# An antibody Fv against the carrier domain of mlcB

The starting design was an antibody Fv modelled on a largely helical face of the carrier domain of compactin diketide synthase mlcB, from Penicillium citrinum.

Target sequence: EAISIVLKAMTEKLMRMFGLAEDDMSSSKNLAGVGVDSLVAIELRNWITSEIHVDVSIFELMNGNTIAGLVELVVAKC

Starting design: VH: QVQLVQSGSELKKPGASVKVSCKASEYISTPSLMNWVKQAPGQGFEWMGWILTDADESTYAQGFTGRFVFSLDTSVSTAYLQISSLKAEDTATYYCANQKRPFFVYWGQGTTVTVSS VL: DVVMTQTPPSLPVNPGEPASISCRSSQSLLLGNGNTNLHWYLQKPGQSPQLLIYKASNRASGVPDRFSGSGSGTDFTLKISWVEAEDVGVYFCSQDLKLTETFGGGTKLEIK

In silico complex, binder last:
């Protein structure tokens, strides 16, 4: 349940950041596969901190995680 | 537009330490990357790593994970590069470079560190 | 590590003539969204570097129209449609696809 809520929120955030449609999103994609680099990762990290209240490092975001894997990481830190 | 002003050139002996400062002309309020870049005499650029401007997180390039330390003092909008146990091979000009979204890069003027007997 | 190979190392050009600088990466710099994490800088004599082109083809603010970037994947080109005296300096490409950044070896542009 928490995983699905966070997955939906993060997917929507990524869609807003990149102007993507739901058809372009898959939880098995890694963040680079969506277009996330170190600069964009700063915005995503700040959003996670402000909206989900979890601290995630840029290294954790960029370390090859899939969107699903990152969601699990975030939920585990709640 | 951000302007980065670095500390003056340094002449050091092997084994000493140096701390290069990089001061932003205005408060760094927007989260960004502060990169450090080495340019040895007559050589190209080597990326040394970055420090975040809003968190205690740094990434160091391979080869710069030991004697090199990045730090930030947000109260004075100043980033620092500290190099300990200086070697002759550390002789170079060191640049700070601030990198912001969507894509802006501002370079300091460079600080030349000369390590000689 | 991504290796950036830049040619030529030296480029003497008459004023008013075009110039072309090549940069090749050892792996693709393409992100999944179509952006390419390849950038071009100029270091004029006695100055710090300045950004010319970002994301392969976008001119930075204040950069004249005679500068253009092209390419995708692994092969990239910076073109100057006509060279002016103020264009002298060292041009270099960089990539920042992942956590790390690497630079090309540089191209020294000189007026003949």
């Amino acid at each position: 349940e928490a995983i699905s809520i966070v997955l939906k929120a993060m997917t929507e955030k990524l869609m807003r950041m990149f102007g993507l449609a739901e058809d372009d999103m898959s939880s098995s994609k890694n963040l680079a596969g969506v277009g996330v680099d170190s600069l964009v990762a700063i915005e995503l990290r700040n959003w996670i901190t402000s909206e989900i209240h979890v601290d995630v490092s840029i290294f954790e975001l960029m370390n090859g995680n899939t969107i699903a894997g990152l969601v699990e990481l975030v939920v585990a830190k709640c | 537009q951000v302007q980065l002003v670095q500390s003056g050139s340094e002449l050091k002996k092997p084994g000493a330490s140096v701390k290069v400062s990089c001061k932003a002309s205005e408060y760094i309020s927007t989260p960004s990357l502060m990169n450090w870049v080495k340019q040895a005499p007559g050589q190209g650029f080597e990326w040394m790593g970055w420090i975040l401007t809003d968190a205690d997180e740094s990434t160091y390039a391979q080869g710069f994970t030991g004697r090199f330390v990045f730090s930030l003092d947000t109260s004075v909008s100043t980033a620092y590069l500290q190099i300990s146990s200086l070697k002759a091979e550390d002789t170079a000009t060191y640049y700070c470079a601030n990198q912001k979204r969507p894509f802006f890069v501002y370079w300091g003027q460079g600080t030349t560190v000369t390590v000689s007997s | 590590d991504v290796v950036m190979t830049q040619t030529p190392p030296s480029l003497p050009v008459n004023p008013g003539e075009p110039a072309s600088i090549s940069c090749r990466s050892s792996q693709s710099l393409l992100l999944g969204n179509g952006n390419t994490n390849l950038h071009w800088y100029l270091q004029k004599p006695g100055q710090s570097p300045q950004l010319l082109i970002y994301k392969a083809s976008n001119r930075a603010s204040g950069v004249p129209d005679r500068f253009s970037g092209s390419g995708s994947g692994t092969d990239f080109t910076l073109k100057i449609s006509w060279v002016e005296a103020e264009d002298v300096g060292v041009y270099f490409c960089s990539q920042d696809l992942k956590l790390t950044e690497t630079f090309g070896g540089g191209t020294k542009l000189e007026i003949k």

All structures were computed rather than measured, as was each change's effect on binding. Binder residues are labelled HC (heavy chain) or LC (light chain) and numbered sequentially along each chain; unlabelled residues belong to the target.

The heavy chain covered a hydrophobic patch. HC L33, Q99, R101 and F103 surrounded L39, HC P31, L33 and L52 met I42, and HC W50 and L52 lay against I58. HC D54 paired with R45, HC R101 paired with E43, and HC E57 hydrogen-bonded to the backbone of I58 and F59. LC L99 rested on I58, F59 and M62, while LC L31, G32 and N33 followed the surface at A32 and G35. LC N37 and K55 held D37, and LC K98 made a backbone hydrogen bond to S38.

## 1. HC 50, 52 and 100

Changing HC W to R at position 50, L to F at 52 and K to R at 100 was a predicted loss for binding. HC R50 traded packing on I58 for a hydrogen bond to S38, and HC F52 kept I58 but lost I42. The LC K55 salt bridge also disappeared. One new hydrogen bond probably could not repay the reduced coverage, and the starting design remained the current lead.

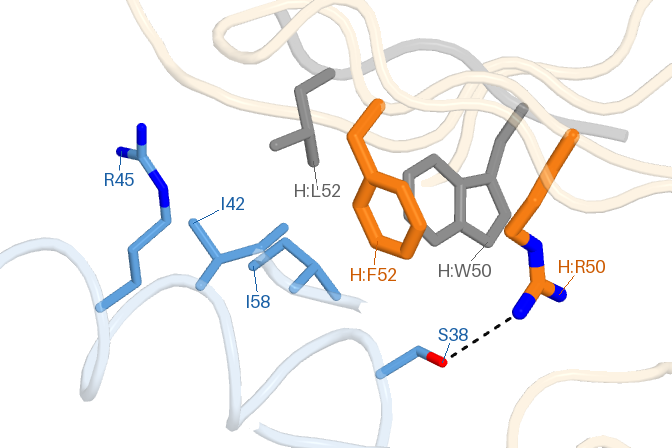
HC L to F at 52 and W to R at 50 near S38, I42 and I58, with old side chains gray, new ones orange and target residues blue. Only one of the repeated predictions is pictured each time, with dashes for its possible hydrogen bonds; the discussion ignores those that don't recur across predictions.

## 2. HC 32, 99 and 100; LC 31

Given HC S to T at position 32, Q to I at 99 and K to Y at 100, plus LC L to A at 31, predicted binding dropped. The changed HC residues kept their contacts, but LC A31 only grazed the surface at A32 and G35 that leucine had covered. Neighbouring backbone hydrogen bonds rearranged, and HC L33 lost L39. Alanine may have been too small here.

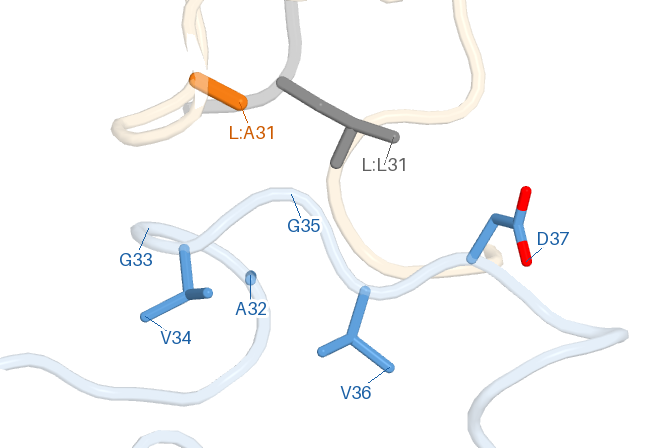
LC L to A at 31 beside target residues A32 through D37.

## 3. HC 54 and 101; LC 31

What HC D to G at position 54, HC R to N at 101 and LC L to E at 31 did was sharply reduce predicted binding. No reliable pose emerged. Removing the partners of both R45 and E43 was a plausible cause, since neither glycine nor asparagine can form a salt bridge.

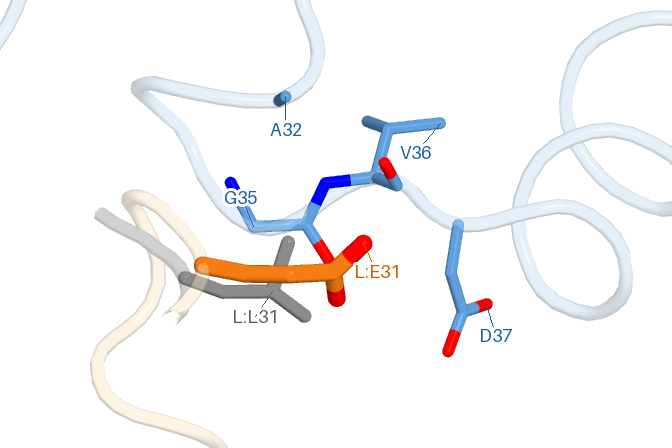
LC L to E at 31, overlaid on the earlier design's pose, near A32, G35 and D37.

## 4. HC 55 and 101; LC 32

Together, HC A to V at position 55, HC R to T at 101 and LC G to E at 32 were expected to weaken the complex. HC T101 still touched L39 but lost arginine's reach to V40 and E43. LC E32 gained a salt bridge with K29 and moved its backbone hydrogen bond from A32 to G33, while both its neighbours lost packing. The new charge pair apparently did not offset these losses.

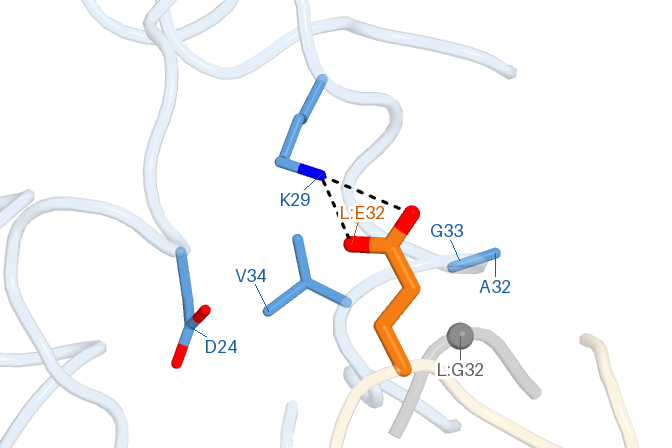
LC G to E at 32 near K29, A32, G33 and V34.

## 5. HC 32 and 54; LC 31 and 99

Changing HC S to N at position 32 and D to L at 54, with LC L to V at 31 and L to F at 99, was a large predicted loss. The Fv could not be placed with confidence. Leucine could not replace the charge facing R45, and phenylalanine may have crowded I58, F59 and M62.

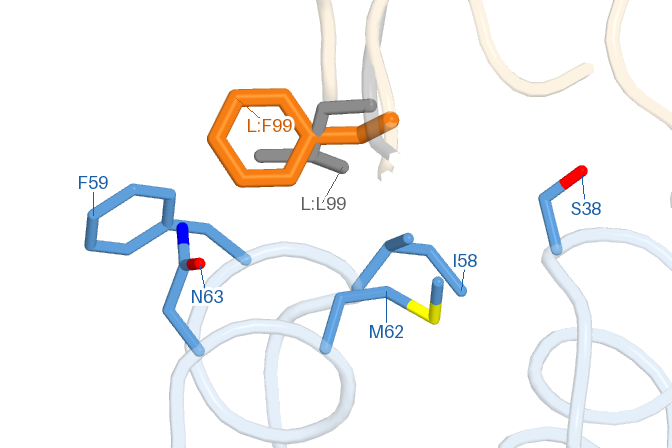
LC L to F at 99 near I58, F59 and M62.

## 6. HC 100 and 103; LC 98

With HC K to I at position 100, HC F to Y at 103 and LC K to H at 98, predicted binding rose. HC I100 still skimmed L39, HC Y103 still lay against it, and LC H98 kept the backbone hydrogen bond to S38. The contacts therefore did not explain the gain, although removing two lysines may have lowered the cost of shielding charge from water. This design became the current lead.

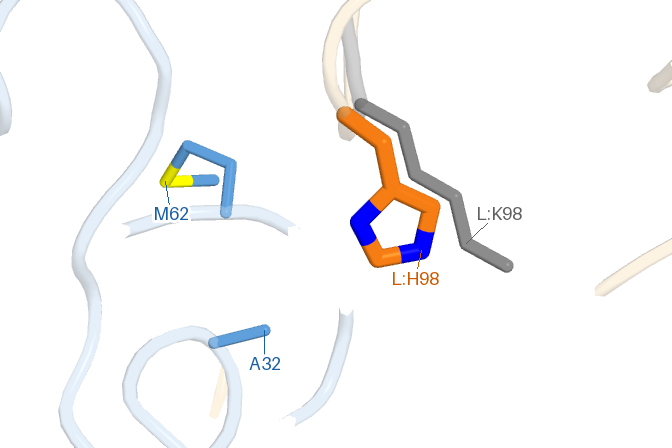
LC K to H at 98 near A32 and M62.

## 7. HC 32 and 103; LC 31 and 98

The effect of HC S to F at position 32 and Y to H at 103, with LC L to N at 31 and H to L at 98, was to cut predicted binding steeply. LC N31 gained a hydrogen bond to D37, but LC L98 lost the one to S38. HC H103 and L33 no longer packed against L39, and HC R101 lost its salt bridge with E43, suggesting disruption beyond the changed sites.

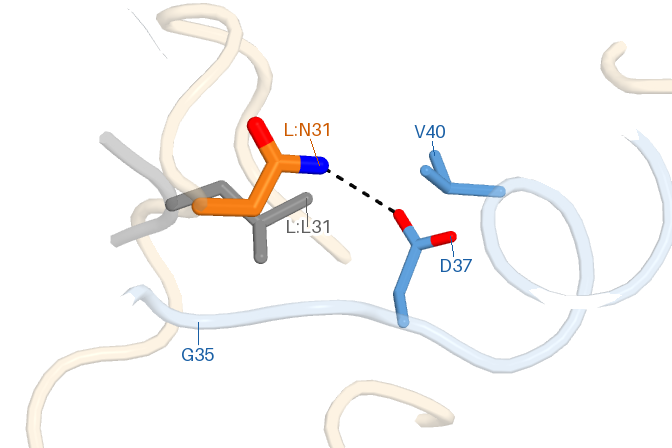
LC L to N at 31 near G35, D37 and V40, with the old binder overlaid on the new pose.

## 8. HC 32, 33 and 52; LC 98

HC S to G at position 32, L to R at 33 and L to E at 52, with LC H to Y at 98, were expected to weaken the complex greatly. No dependable binding geometry was found. The two leucines had covered L39, I42 and I58, a nonpolar surface that probably could not compensate for buried charges.

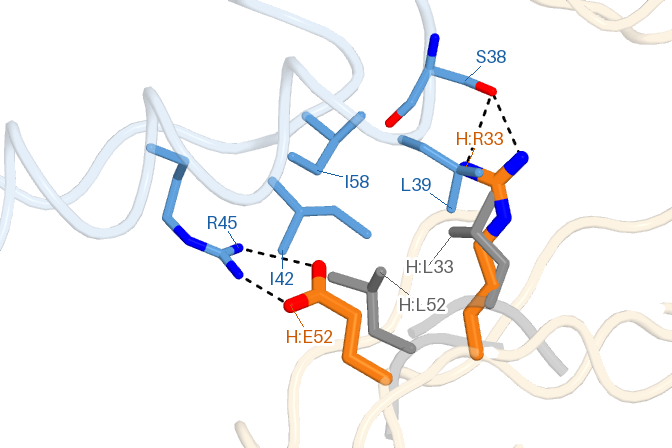
HC L to R at 33 and L to E at 52 near L39, I42 and I58.

## 9. HC 99, 100 and 103; LC 99

Changing HC Q to T at position 99, I to V at 100 and Y to Q at 103, with LC L to I at 99, was a predicted gain for binding. HC T99 stayed against L39, while HC V100 and Q103 only brushed it. LC I99 kept F59 and M62 but gave up I58. These lighter contacts did not account for the gain, though they suggested that HC 103 needed no aromatic ring. All four changes were carried into the current lead.

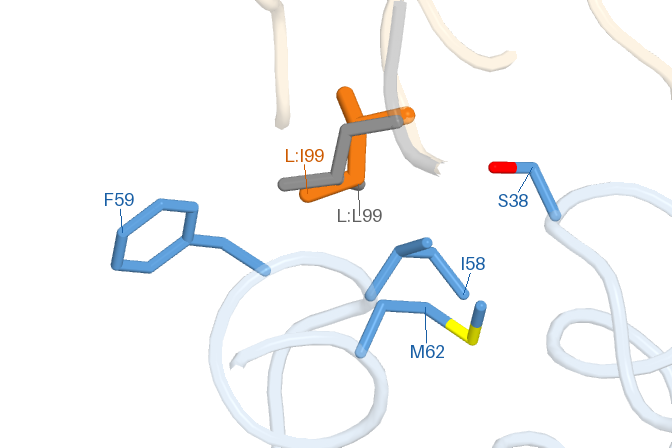
LC L to I at 99 near S38, I58, F59 and M62.

## 10. HC 54, 57 and 101; LC 31

Given HC D to S at position 54, E to I at 57 and R to N at 101, plus LC L to K at 31, modelled binding fell sharply. The pose was uncertain. The replaced HC side chains had bonded to R45, N46, E43 and the backbone of I58 and F59, so several polar anchors were probably lost at once.

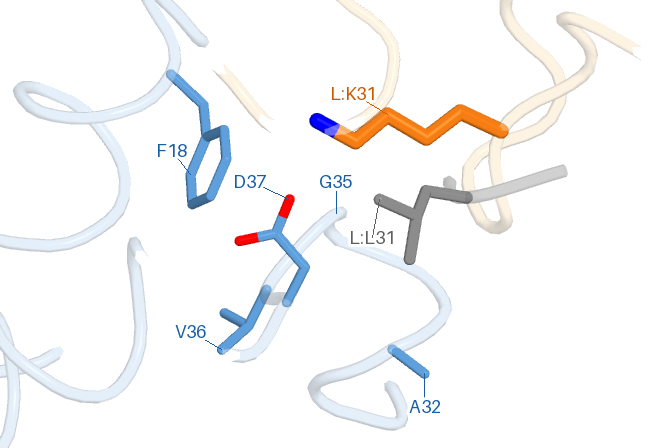
LC L to K at 31 near F18, A32, G35 and D37.

## 11. HC 33, 52 and 99; LC 32

What HC L to I at position 33, L to S at 52 and T to P at 99 did, alongside LC G to S at 32, was greatly reduce predicted binding. No convincing complex formed in the model. Serine was probably too small and polar to cover I42 and I58 from HC 52, and proline may have distorted the loop facing L39.

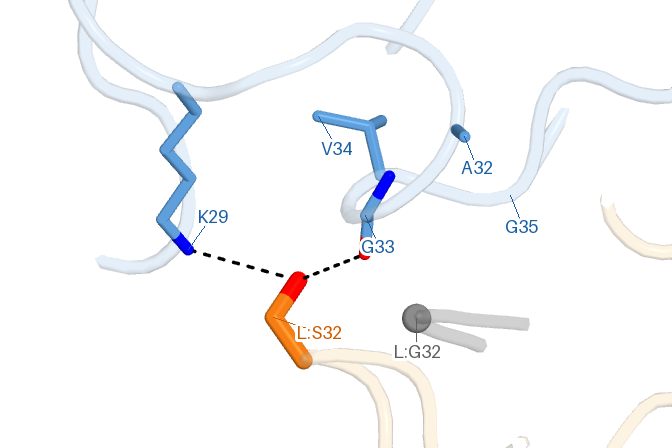
LC G to S at 32 near K29, A32, G33 and G35.

## 12. HC 33, 52 and 101; LC 99

HC L to E at position 33, L to F at 52 and R to Y at 101, with LC I to T at 99, were expected to weaken the complex severely. The new contacts could not be assigned. Glutamate would have brought charge to L39 and I42, tyrosine could not form the E43 salt bridge, and threonine offered F59 and M62 less nonpolar surface.

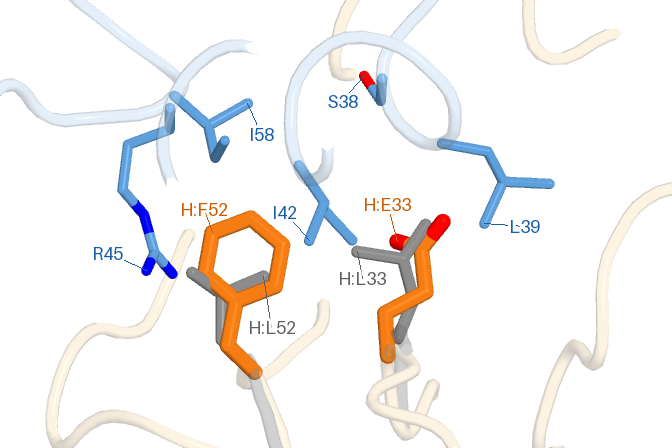
HC L to F at 52 and L to E at 33, overlaid on the earlier design's pose, near L39, I42 and I58.

## 13. HC 52 and 101; LC 31

Changing HC L to Y at position 52, HC R to Y at 101 and LC L to P at 31 was a large loss for computed binding. No trustworthy pose resulted. Possible causes were a bulky ring against I42 and I58, the missing charge opposite E43, and a constrained loop beside A32 and G35.

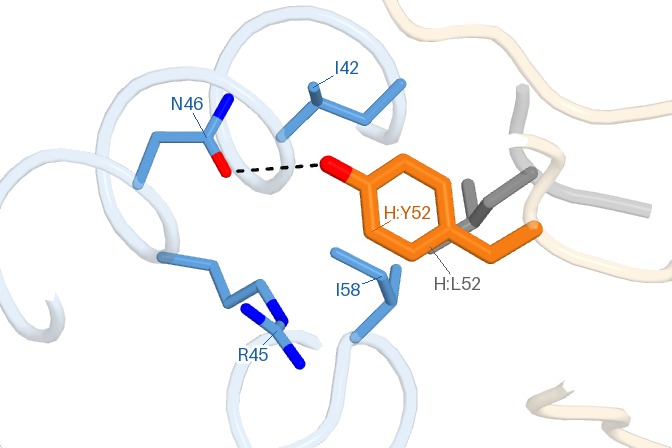
HC L to Y at 52 near I42, R45, N46 and I58.

## 14. HC 99 and 100; LC 98 and 99

With HC T to I at position 99 and V to Y at 100, plus LC H to L at 98 and I to L at 99, predicted binding dropped steeply. HC Y100 and LC L99 now pressed against S38, whose hydrogen bond with LC 98 was gone. HC I99 and L33 lost L39, and HC L52 lost both I42 and I58. Although HC P31 gained contact with N46, the heavy chain appeared to have slipped from its hydrophobic seat.

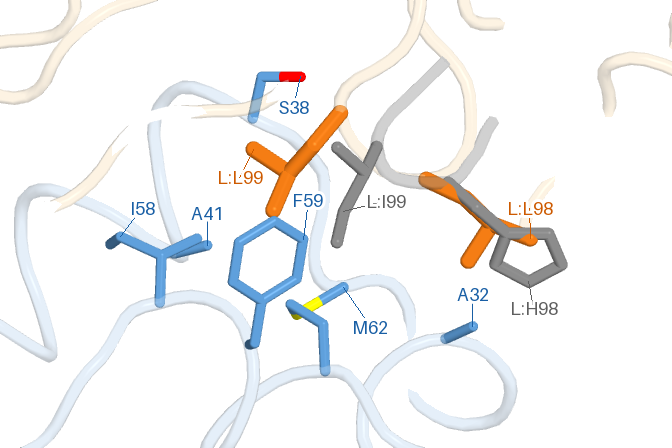
LC I to L at 99 and H to L at 98 near A32, S38, I58 and M62.

## 15. HC 32 and 54; LC 32

The effect of HC S to V at position 32, HC D to E at 54 and LC G to Y at 32 was a large reduction in predicted binding. The placement was unresolved. Glutamate kept the charge but may have been too long to engage R45 and N46, and tyrosine may have disturbed glycine's close backbone approach to A32.

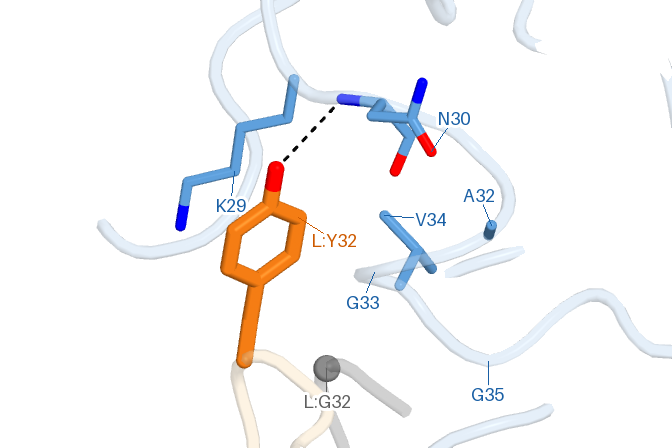
LC G to Y at 32 near K29, N30, A32 and G33.

## 16. HC 32, 52 and 101; LC 32

HC S to V at position 32, L to M at 52 and R to W at 101, with LC G to N at 32, were expected to leave the complex far weaker. No reliable structure was obtained. Tryptophan could not reproduce arginine's pairing with E43, and asparagine may have restricted the backbone that had bonded to A32.

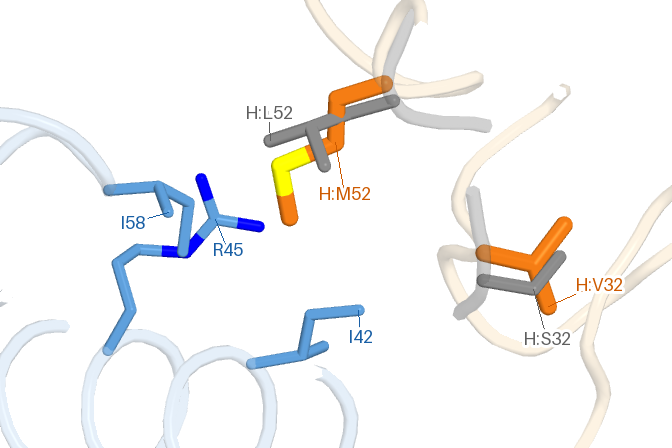
HC L to M at 52 and S to V at 32 near I42, R45 and I58.

## 17. HC 31, 32 and 57; LC 32

Changing HC P to S at position 31, S to N at 32 and E to F at 57, with LC G to R at 32, was a large predicted loss. The model gave no clear pose. HC P31 and S32 had made only glancing contact, so likelier causes were the loss of glutamate's hydrogen bonds to I58 and F59 and the added bulk beside A32.

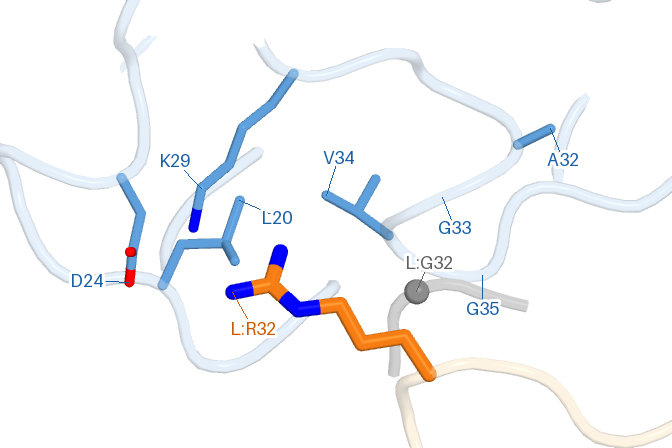
LC G to R at 32 near D24, K29, A32 and G33.

## What the predictions favored

Design 9 was the best overall, with better predicted binding than the start and a moderately confident interface. It differed from the start at HC T99, V100 and Q103 and at LC H98 and I99.

Final design: VH: QVQLVQSGSELKKPGASVKVSCKASEYISTPSLMNWVKQAPGQGFEWMGWILTDADESTYAQGFTGRFVFSLDTSVSTAYLQISSLKAEDTATYYCANTVRPQFVYWGQGTTVTVSS VL: DVVMTQTPPSLPVNPGEPASISCRSSQSLLLGNGNTNLHWYLQKPGQSPQLLIYKASNRASGVPDRFSGSGSGTDFTLKISWVEAEDVGVYFCSQDLHITETFGGGTKLEIK

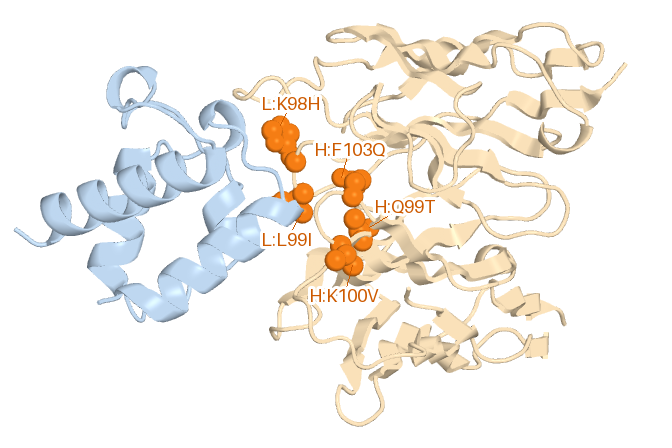
The final complex, with the target pale blue, the binder pale orange and side chains that differ from the start as orange spheres.

Every design combined several changes, so preferences at single positions remain inferences. The predictions favored nonpolar coverage of L39, I42 and I58 by HC L33, W50 and L52, with an aliphatic residue such as LC I99 against F59 and M62. Around this core they favored matched polar groups: HC D54 for R45 and N46, HC R101 for E43, HC E57 for the backbone of I58 and F59, and LC N37 and K55 for D37. LC L31 and G32 suited the surface at A32 and G35, and LC H98 preserved the hydrogen bond to S38.

The predicted gains involved HC 99, 100 and 103 and LC 98 and 99, with isoleucine or valine at HC 100 in both. The predictions argued against charge in the hydrophobic core, removal of the salt bridges, tyrosine at HC 100, leucine at LC 98, and replacement of HC L52, LC L31 or LC G32.